# Fitting a nanobody to the helices of a bacterial amidase

How does a binder grip a surface where greasy side chains lie among charged ones? Our site, on an N-acetylmuramoyl-L-alanine amidase from Alphaproteobacteria, is largely helical and mixes leucines, isoleucines and aromatic rings with lysines and a glutamate. A partner must cover the carbon without stranding the polar groups.

The target sequence: MKFINKHKSLNYDKRCKRLSIKYIIIHYTAMRTDVEAINYLCNKNNQVSSHFLINRIGKIFNLVNVNYRAWHAGKSYWKKERDINSNSIGIEIDNSGYNLDFENYNSLQFKAFVKLLIFLKKKYKIKSHNILAHSDISPYRKIDPGEKFPWNKLSSKKIVTMPKLLGKKLSEKIEHHLNSLSFRSIEKKTLYMLEIIGYDVKQAKVGKKKFKTLIKAYQMHFRKSMVNGYLDNNTYEIIKGHFNQSLTI

The starting nanobody: QVQLQESGGGLVQAGGSLRLSCAASGRTDRVFSTGWFRQAPGKEREFVAAIDVIFGSTNYADSVKGRFTISRDNAKNTVYLQMNSLKPEDTAVYYCAADRTLRIGKDAAYWGQGTQVTVSS

A model of the two together, with the target as the first chain:
Amino acid sequence: MKFINKHKSLNYDKRCKRLSIKYIIIHYTAMRTDVEAINYLCNKNNQVSSHFLINRIGKIFNLVNVNYRAWHAGKSYWKKERDINSNSIGIEIDNSGYNLDFENYNSLQFKAFVKLLIFLKKKYKIKSHNILAHSDISPYRKIDPGEKFPWNKLSSKKIVTMPKLLGKKLSEKIEHHLNSLSFRSIEKKTLYMLEIIGYDVKQAKVGKKKFKTLIKAYQMHFRKSMVNGYLDNNTYEIIKGHFNQSLTI
Amino acid sequence: QVQLQESGGGLVQAGGSLRLSCAASGRTDRVFSTGWFRQAPGKEREFVAAIDVIFGSTNYADSVKGRFTISRDNAKNTVYLQMNSLKPEDTAVYYCAADRTLRIGKDAAYWGQGTQVTVSS
């Protein structure tokens, strides 16, 4: 695998010895150009970085050695771990982002991203279900890589995992289990399942706005056809399938 | 977290029966499988039986099929191992284990302290 190594960030430290690399976290740069993004991620004063950046013509920059802890996740949580920088690899994709034009991810970026993901998954033994959005680990604070990121195309190549819908019989058995735990609202059942999947649900338990924010974050990754933050039946059934799938891995 | 308490072990003659219990307490809403392992002196811990919480699916080691039955009391968060037609080779410390997935192995997340089963000839 060939990387451009001529831009290096000093924004890194040692990974926590208790943690091993387990995840890949996908970001977008939210900037207009790769030059702007590289300068930002390599400027010591900004205190942020990533391991890799993929520009708009599909060039792959290695900015921080993977053995070190890059500063890409910020305040985050996944499956009871809060030091996601230590147990993950951060990849920035050159895209102007939601607050600018938020263009499609082009075919050159997709080809580069496929090659990079296959390489990293093999080298660090990263499972397909451990490729996450920044908005998965920080759903109340971050929205990248957004709903235009090609999760379904990557899943068809068996690079990432997307939830599988349950048949009627299995869905009913999951629902029976949820009822046995005395959950009476669809919201409480959903928060229970999302927490088991890996999300930080604490803020969503105490606020309707935060609940909507969490559902929107989930939809951007797992149901891009409907990203409105409302828990409709289709979103609920996707979450049930996801919950079941998370228990078999 | 999750605490597991075994009971029901003891001394029994070959051909006899015992029922082991494993009571779970704590964050049991995060437990999706429970099972039994056993360890005889000088041997590795081996799988005996398991049951999952959602579907009730059971699995048994070949050495105990037809003699042992695993079941779950949903109201008590308790799993039972009914051991019939006991043989001297069933003599071991029996450990309850529980896990955060629907399948359970030697890397299970939670373990009890064990209960001795001794089968005399």

Numbering runs sequentially along each chain, with no antibody scheme. Every structure and binding effect here is computed rather than measured. Each variant mutates the baseline, our best design so far, so all mutations are the binder's.

## 1. D29N, I54V and F55Y

In CDR1, D29 lies against target Y192 and makes a backbone hydrogen bond to it. In CDR2, I54 touches target I174 and H177, while F55 covers target L170 and K173.

The predicted binding outlook is strongly negative, and we keep the starting design. No reliable pose emerges, so we cannot separate the effects of a lost charge, a shorter side chain and an added hydroxyl.

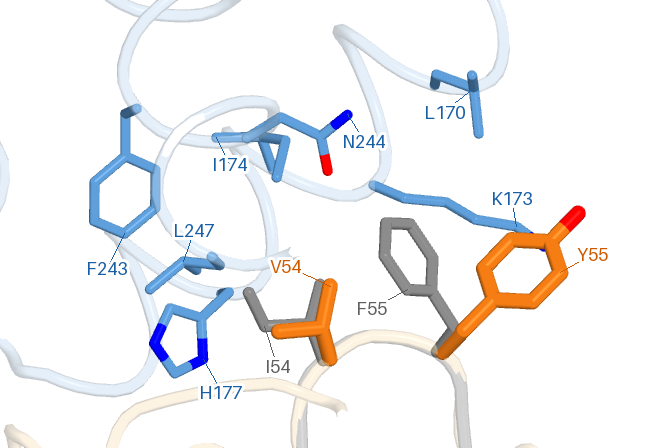
F55Y and I54V overlaid on the baseline pose near target L170, K173, I174 and H177, with old side chains gray, new ones orange and target residues blue. These views use one predicted model apiece and draw its polar contacts as dashes; only those that persist from model to model count as bonds in the text.

## 2. F32V

The ring of F32, in CDR1, rests on a hydrophobic cluster: target I196, F243 and L247.

This variant is predicted to bind far worse, and its placement is uncertain. Valine is hydrophobic too, but probably too short to span the cluster.

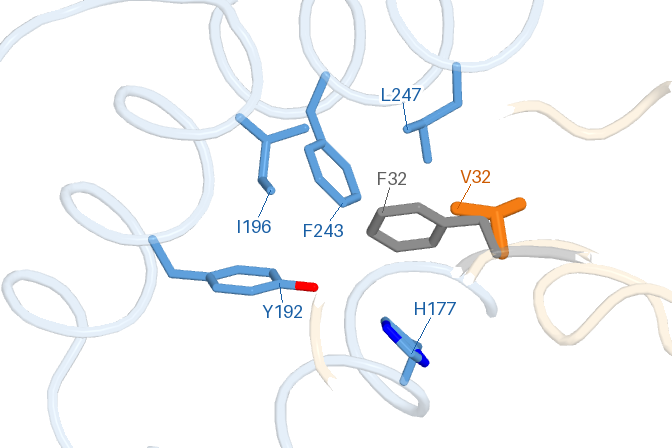
F32V overlaid on the baseline pose near target I196, F243 and L247.

## 3. F55Y

Now we change only the ring that covers target L170 and K173.

Relative to the baseline, predicted binding improves, and we carry F55Y forward. Tyrosine keeps the packing and adds a hydrogen bond to target N244, which likely explains the gain. Variant 1's trouble therefore seems to involve D29N, I54V or both.

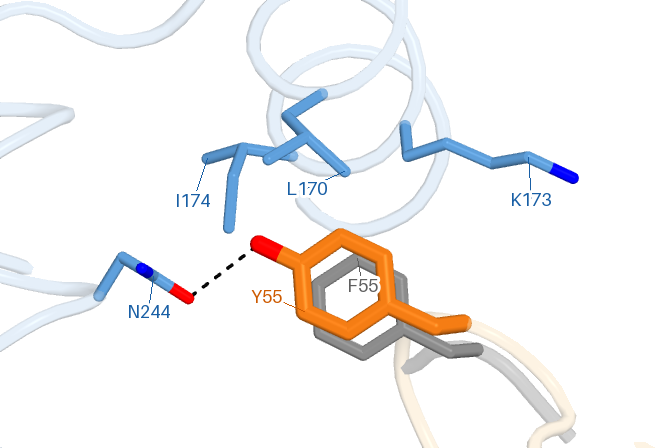
F55Y with target L170, K173, I174 and N244.

## 4. D29E, F32N, V53G and L102V

D29 meets target Y192, F32 sits on the cluster, and V53 grazes target H177. In CDR3, L102 leans on target L247, and their backbones share a hydrogen bond.

Together, these mutations severely hinder modelled binding, leaving no dependable pose. A small polar amide on the cluster is a plausible cause, though nothing isolates it.

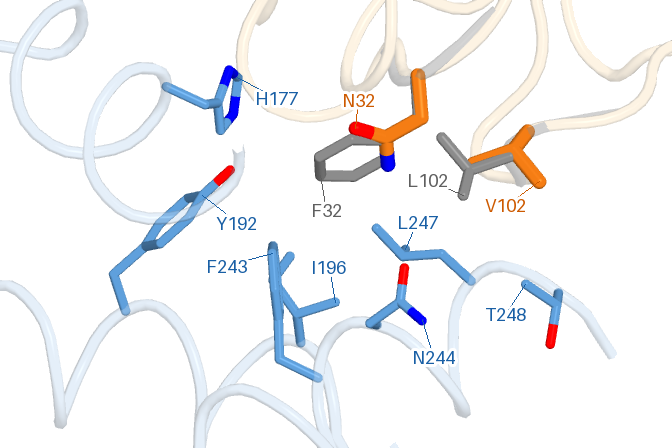
F32N and L102V overlaid on the baseline pose near target I196, F243 and L247.

## 5. I104L

I104, in CDR3, has no persistent contact with the target.

When we try leucine, binding holds about steady, per the model, and the baseline keeps I104. Leucine makes no lasting contact either, so the target probably has little to tell these isomers apart by.

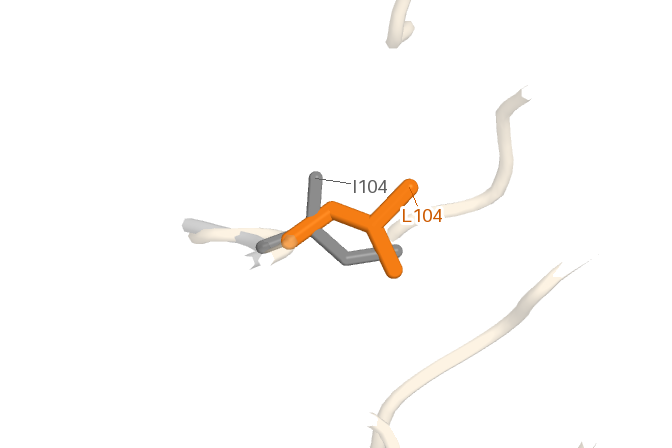
I104L, with no target residue close enough to draw.

## 6. D29L, V53I and L102R

We return to D29 at target Y192, V53 at the edge of target H177, and L102 on target L247.

Predicted affinity turns out much lower, with no trustworthy pose. Putting a charge beside the target's leucine could be costly, but either of the other mutations could also be responsible.

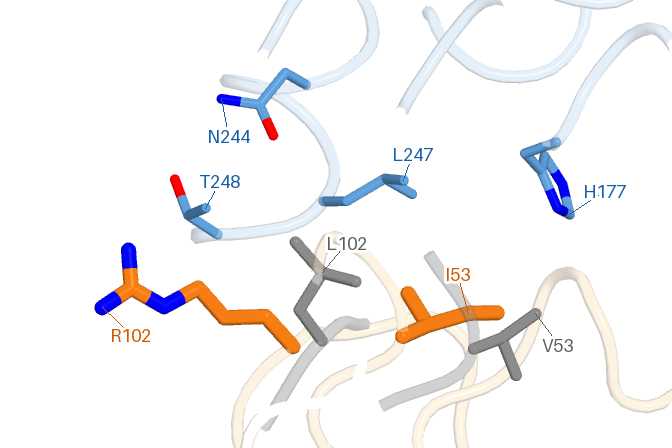
L102R and V53I overlaid on the baseline pose near target H177, L247 and T248.

## 7. D29G, F32I and Y55P

D29 contacts target Y192, F32 covers the cluster, and Y55 links target L170, K173 and N244.

The computed outlook is heavily negative, and the complex is poorly defined. Two contacting rings disappear at once, while glycine and proline may also reshape the loops.

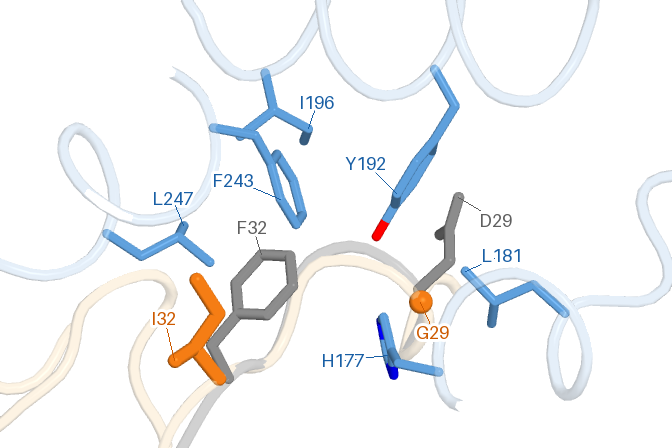
F32I and D29G overlaid on the baseline pose near target Y192, I196, F243 and L247.

## 8. D29S, D52N and L102F

D29 and L102 make their backbone hydrogen bonds to target Y192 and L247. D52, in CDR2, has no stable contact.

This variant is predicted to bind better, and all three mutations join the baseline. S29 keeps its bond and packs against target L181, F102 preserves leucine's contacts, and N52 stays uninvolved. Elsewhere, binder I54 reaches target F243, and binder Y55 settles against target I174 and N244. The interface may be seating more snugly, but no single mutation can take the credit.

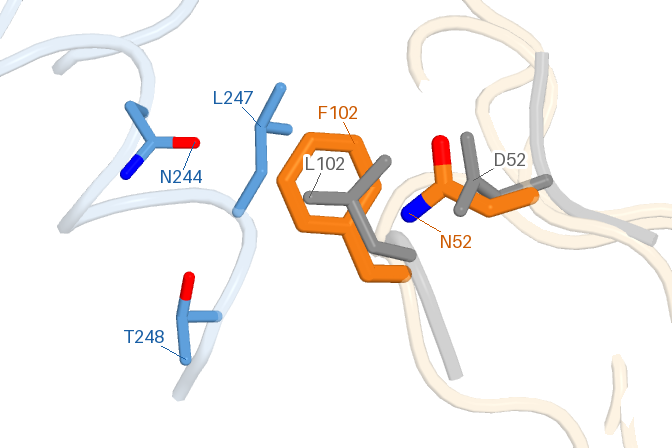
L102F and D52N with target N244, L247 and T248.

## 9. R30S, T34M and T101K

In CDR1, R30 forms a salt bridge with target E195 and lies along target I196, although the like charge of target K80 is close. T34 makes no regular contact, and T101, in CDR3, touches target L247.

Against the baseline, modelled binding deteriorates sharply, and no convincing pose remains. Serine has neither arginine's charge nor its reach, which makes R30S one suspect.

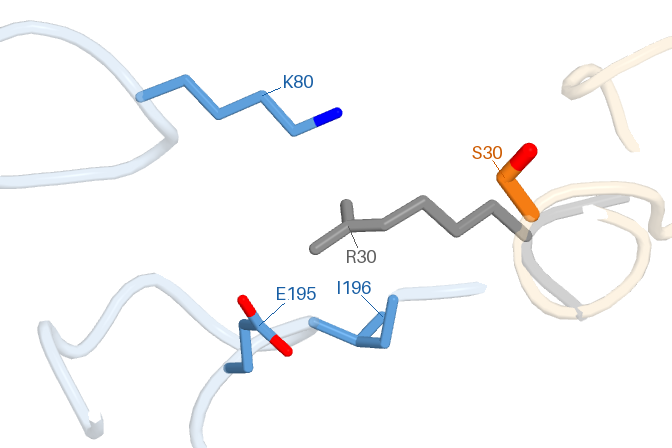
R30S with target K80, E195 and I196.

## 10. I54H, Y55I and F102Q

I54 nestles among target I174, H177 and F243. Y55 spans target L170, K173, I174 and N244, and F102 lies on target L247.

This combination greatly hinders predicted binding, and the pose is unresolved. Two hydrophobic residues turn polar and the tyrosine's hydrogen bond becomes impossible, so several losses may add up.

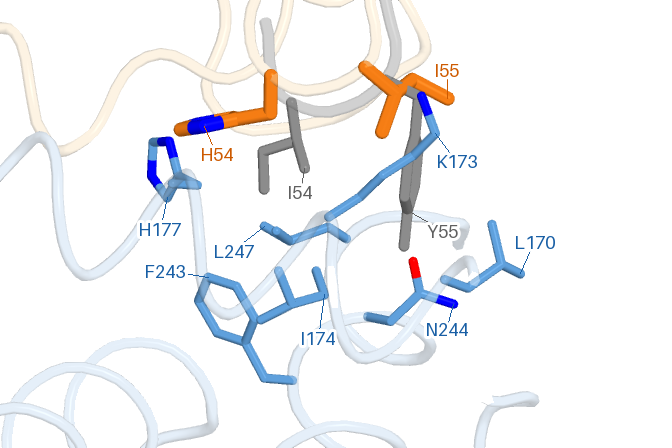
Y55I and I54H overlaid on the baseline pose near target L170, I174, H177 and N244.

## 11. S29N, R30E, F32V and F102W

S29 touches target L181 and Y192, R30 pairs with target E195, F32 covers the cluster, and F102 meets target L247.

With these four, binding drops steeply in the model, which finds no reliable placement. F32V was already damaging alone, and glutamate at 30 would be expected to repel target E195. We learn little about tryptophan at 102.

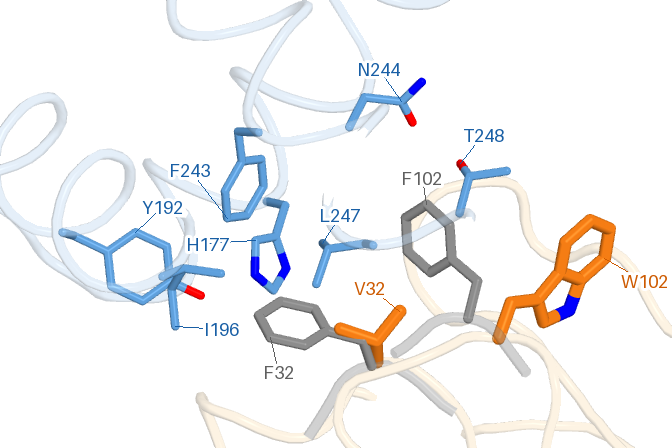
F102W and F32V overlaid on the baseline pose near target I196, F243 and L247.

## 12. Y55N

Y55 packs against target L170, K173, I174 and N244, and hydrogen-bonds to the last of these.

Computed affinity turns out far lower, without a credible pose. Asparagine can hydrogen-bond too, but it probably lacks the reach and the broad face of the ring.

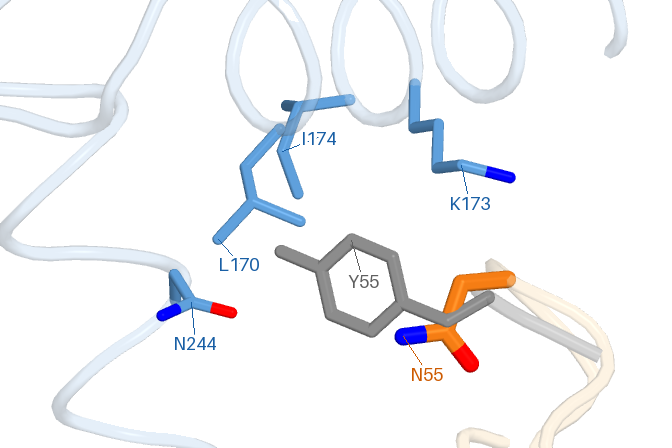
Y55N overlaid on the baseline pose near target L170, K173, I174 and N244.

## 13. T34Q, T101R and F102R

T34 has no settled contact, while T101 and F102 both press on target L247.

The predicted outlook is very negative, although this time we have a pose. Q34 stays out of the interface, and R101 merely brushes target L247 and I249. R102 keeps the backbone bond and packs against target L247 and T248. Looser packing at 101, or adjacent positive charges by a hydrophobic patch, may explain the loss.

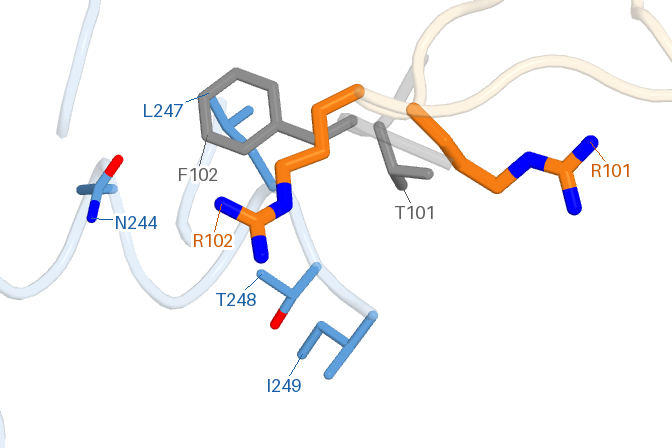
F102R and T101R with target L247, T248 and I249.

## 14. R100M, T101Y and F102I

These CDR3 neighbours all meet target L247, R100 only faintly.

The variant is expected to bind far worse. M100 remains marginal, Y101 trades target L247 for I249, and I102 keeps the backbone bond while touching target L247 and T248. Losing the ring at 102 or the grip at 101 might matter, but the contacts do not explain so large a fall.

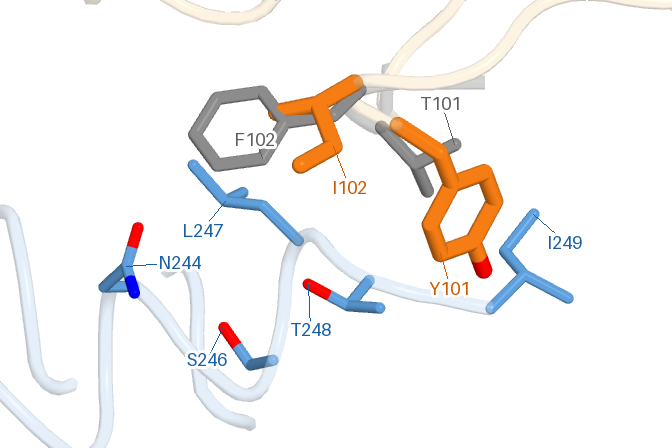
F102I and T101Y with target L247, T248 and I249.

## 15. T34M, D99N, T101K and A108P

T101 rests on target L247. T34 and the CDR3 residues D99 and A108 have no consistent target contact.

Relative to the baseline, predicted binding improves, and we keep all four. K101 stays on target L247 and hydrogen-bonds to the backbone of target S246, despite the nearby positive charge of target K79. The other three still make no steady contact. Binder F102 gains packing with target N244, while binder Y55 loses its packing with target I174 and N244 but keeps its hydrogen bond.

Lysine's new bond is an attractive explanation, but the others could act through loop shape. Since T34M and T101K also appeared in variant 9, suspicion there falls more heavily on R30S.

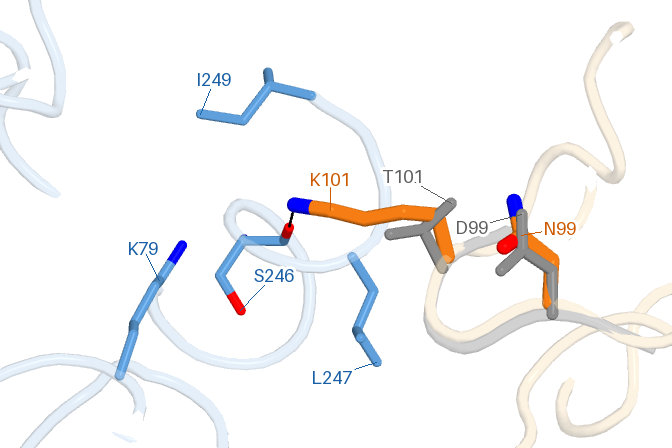
T101K and D99N with target K79, S246, L247 and I249.

## What this target asks of a binder

Variant 15 is the best design overall, with a confidently modelled interface and far better predicted binding than the start. It carries D29S, T34M, D52N, F55Y, D99N, T101K, L102F and A108P.

Its sequence: QVQLQESGGGLVQAGGSLRLSCAASGRTSRVFSMGWFRQAPGKEREFVAAINVIYGSTNYADSVKGRFTISRDNAKNTVYLQMNSLKPEDTAVYYCAANRKFRIGKDPAYWGQGTQVTVSS

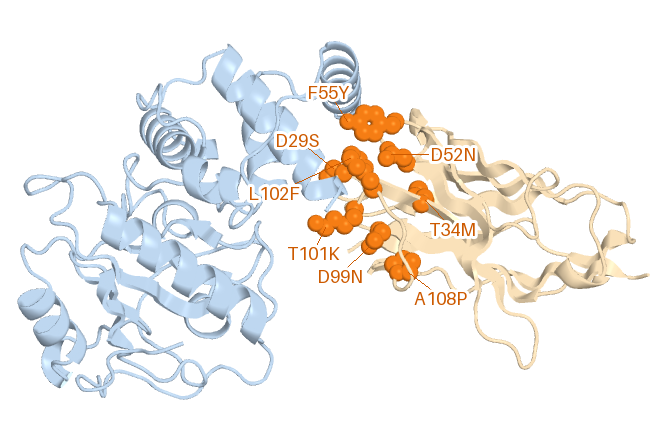
The final complex, with the target pale blue, the binder pale orange and side chains that differ from the start as orange spheres.

The predictions most clearly favor two rings on the binder: phenylalanine at 32, across target I196, F243 and L247, and tyrosine at 55, covering target L170 and K173 while hydrogen-bonding to N244. Shrinking either is heavily penalized.

The remaining preferences come from combined mutations and are less certain. They favor a small serine at 29 by target L181 and Y192, and a hydrophobic isoleucine at 54 against target I174, H177 and F243. Arginine at 30 keeps its packing on target I196, although its salt bridge is not evident in the final model. Around target L247, they favor lysine at 101, reaching the target's S246 backbone, and phenylalanine at 102.

Keeping the backbone bond to target L247 is not enough by itself. The predictions argue for avoiding small or polar replacements at the hydrophobic contacts, and for caution about removing or reversing the charge at binder position 30.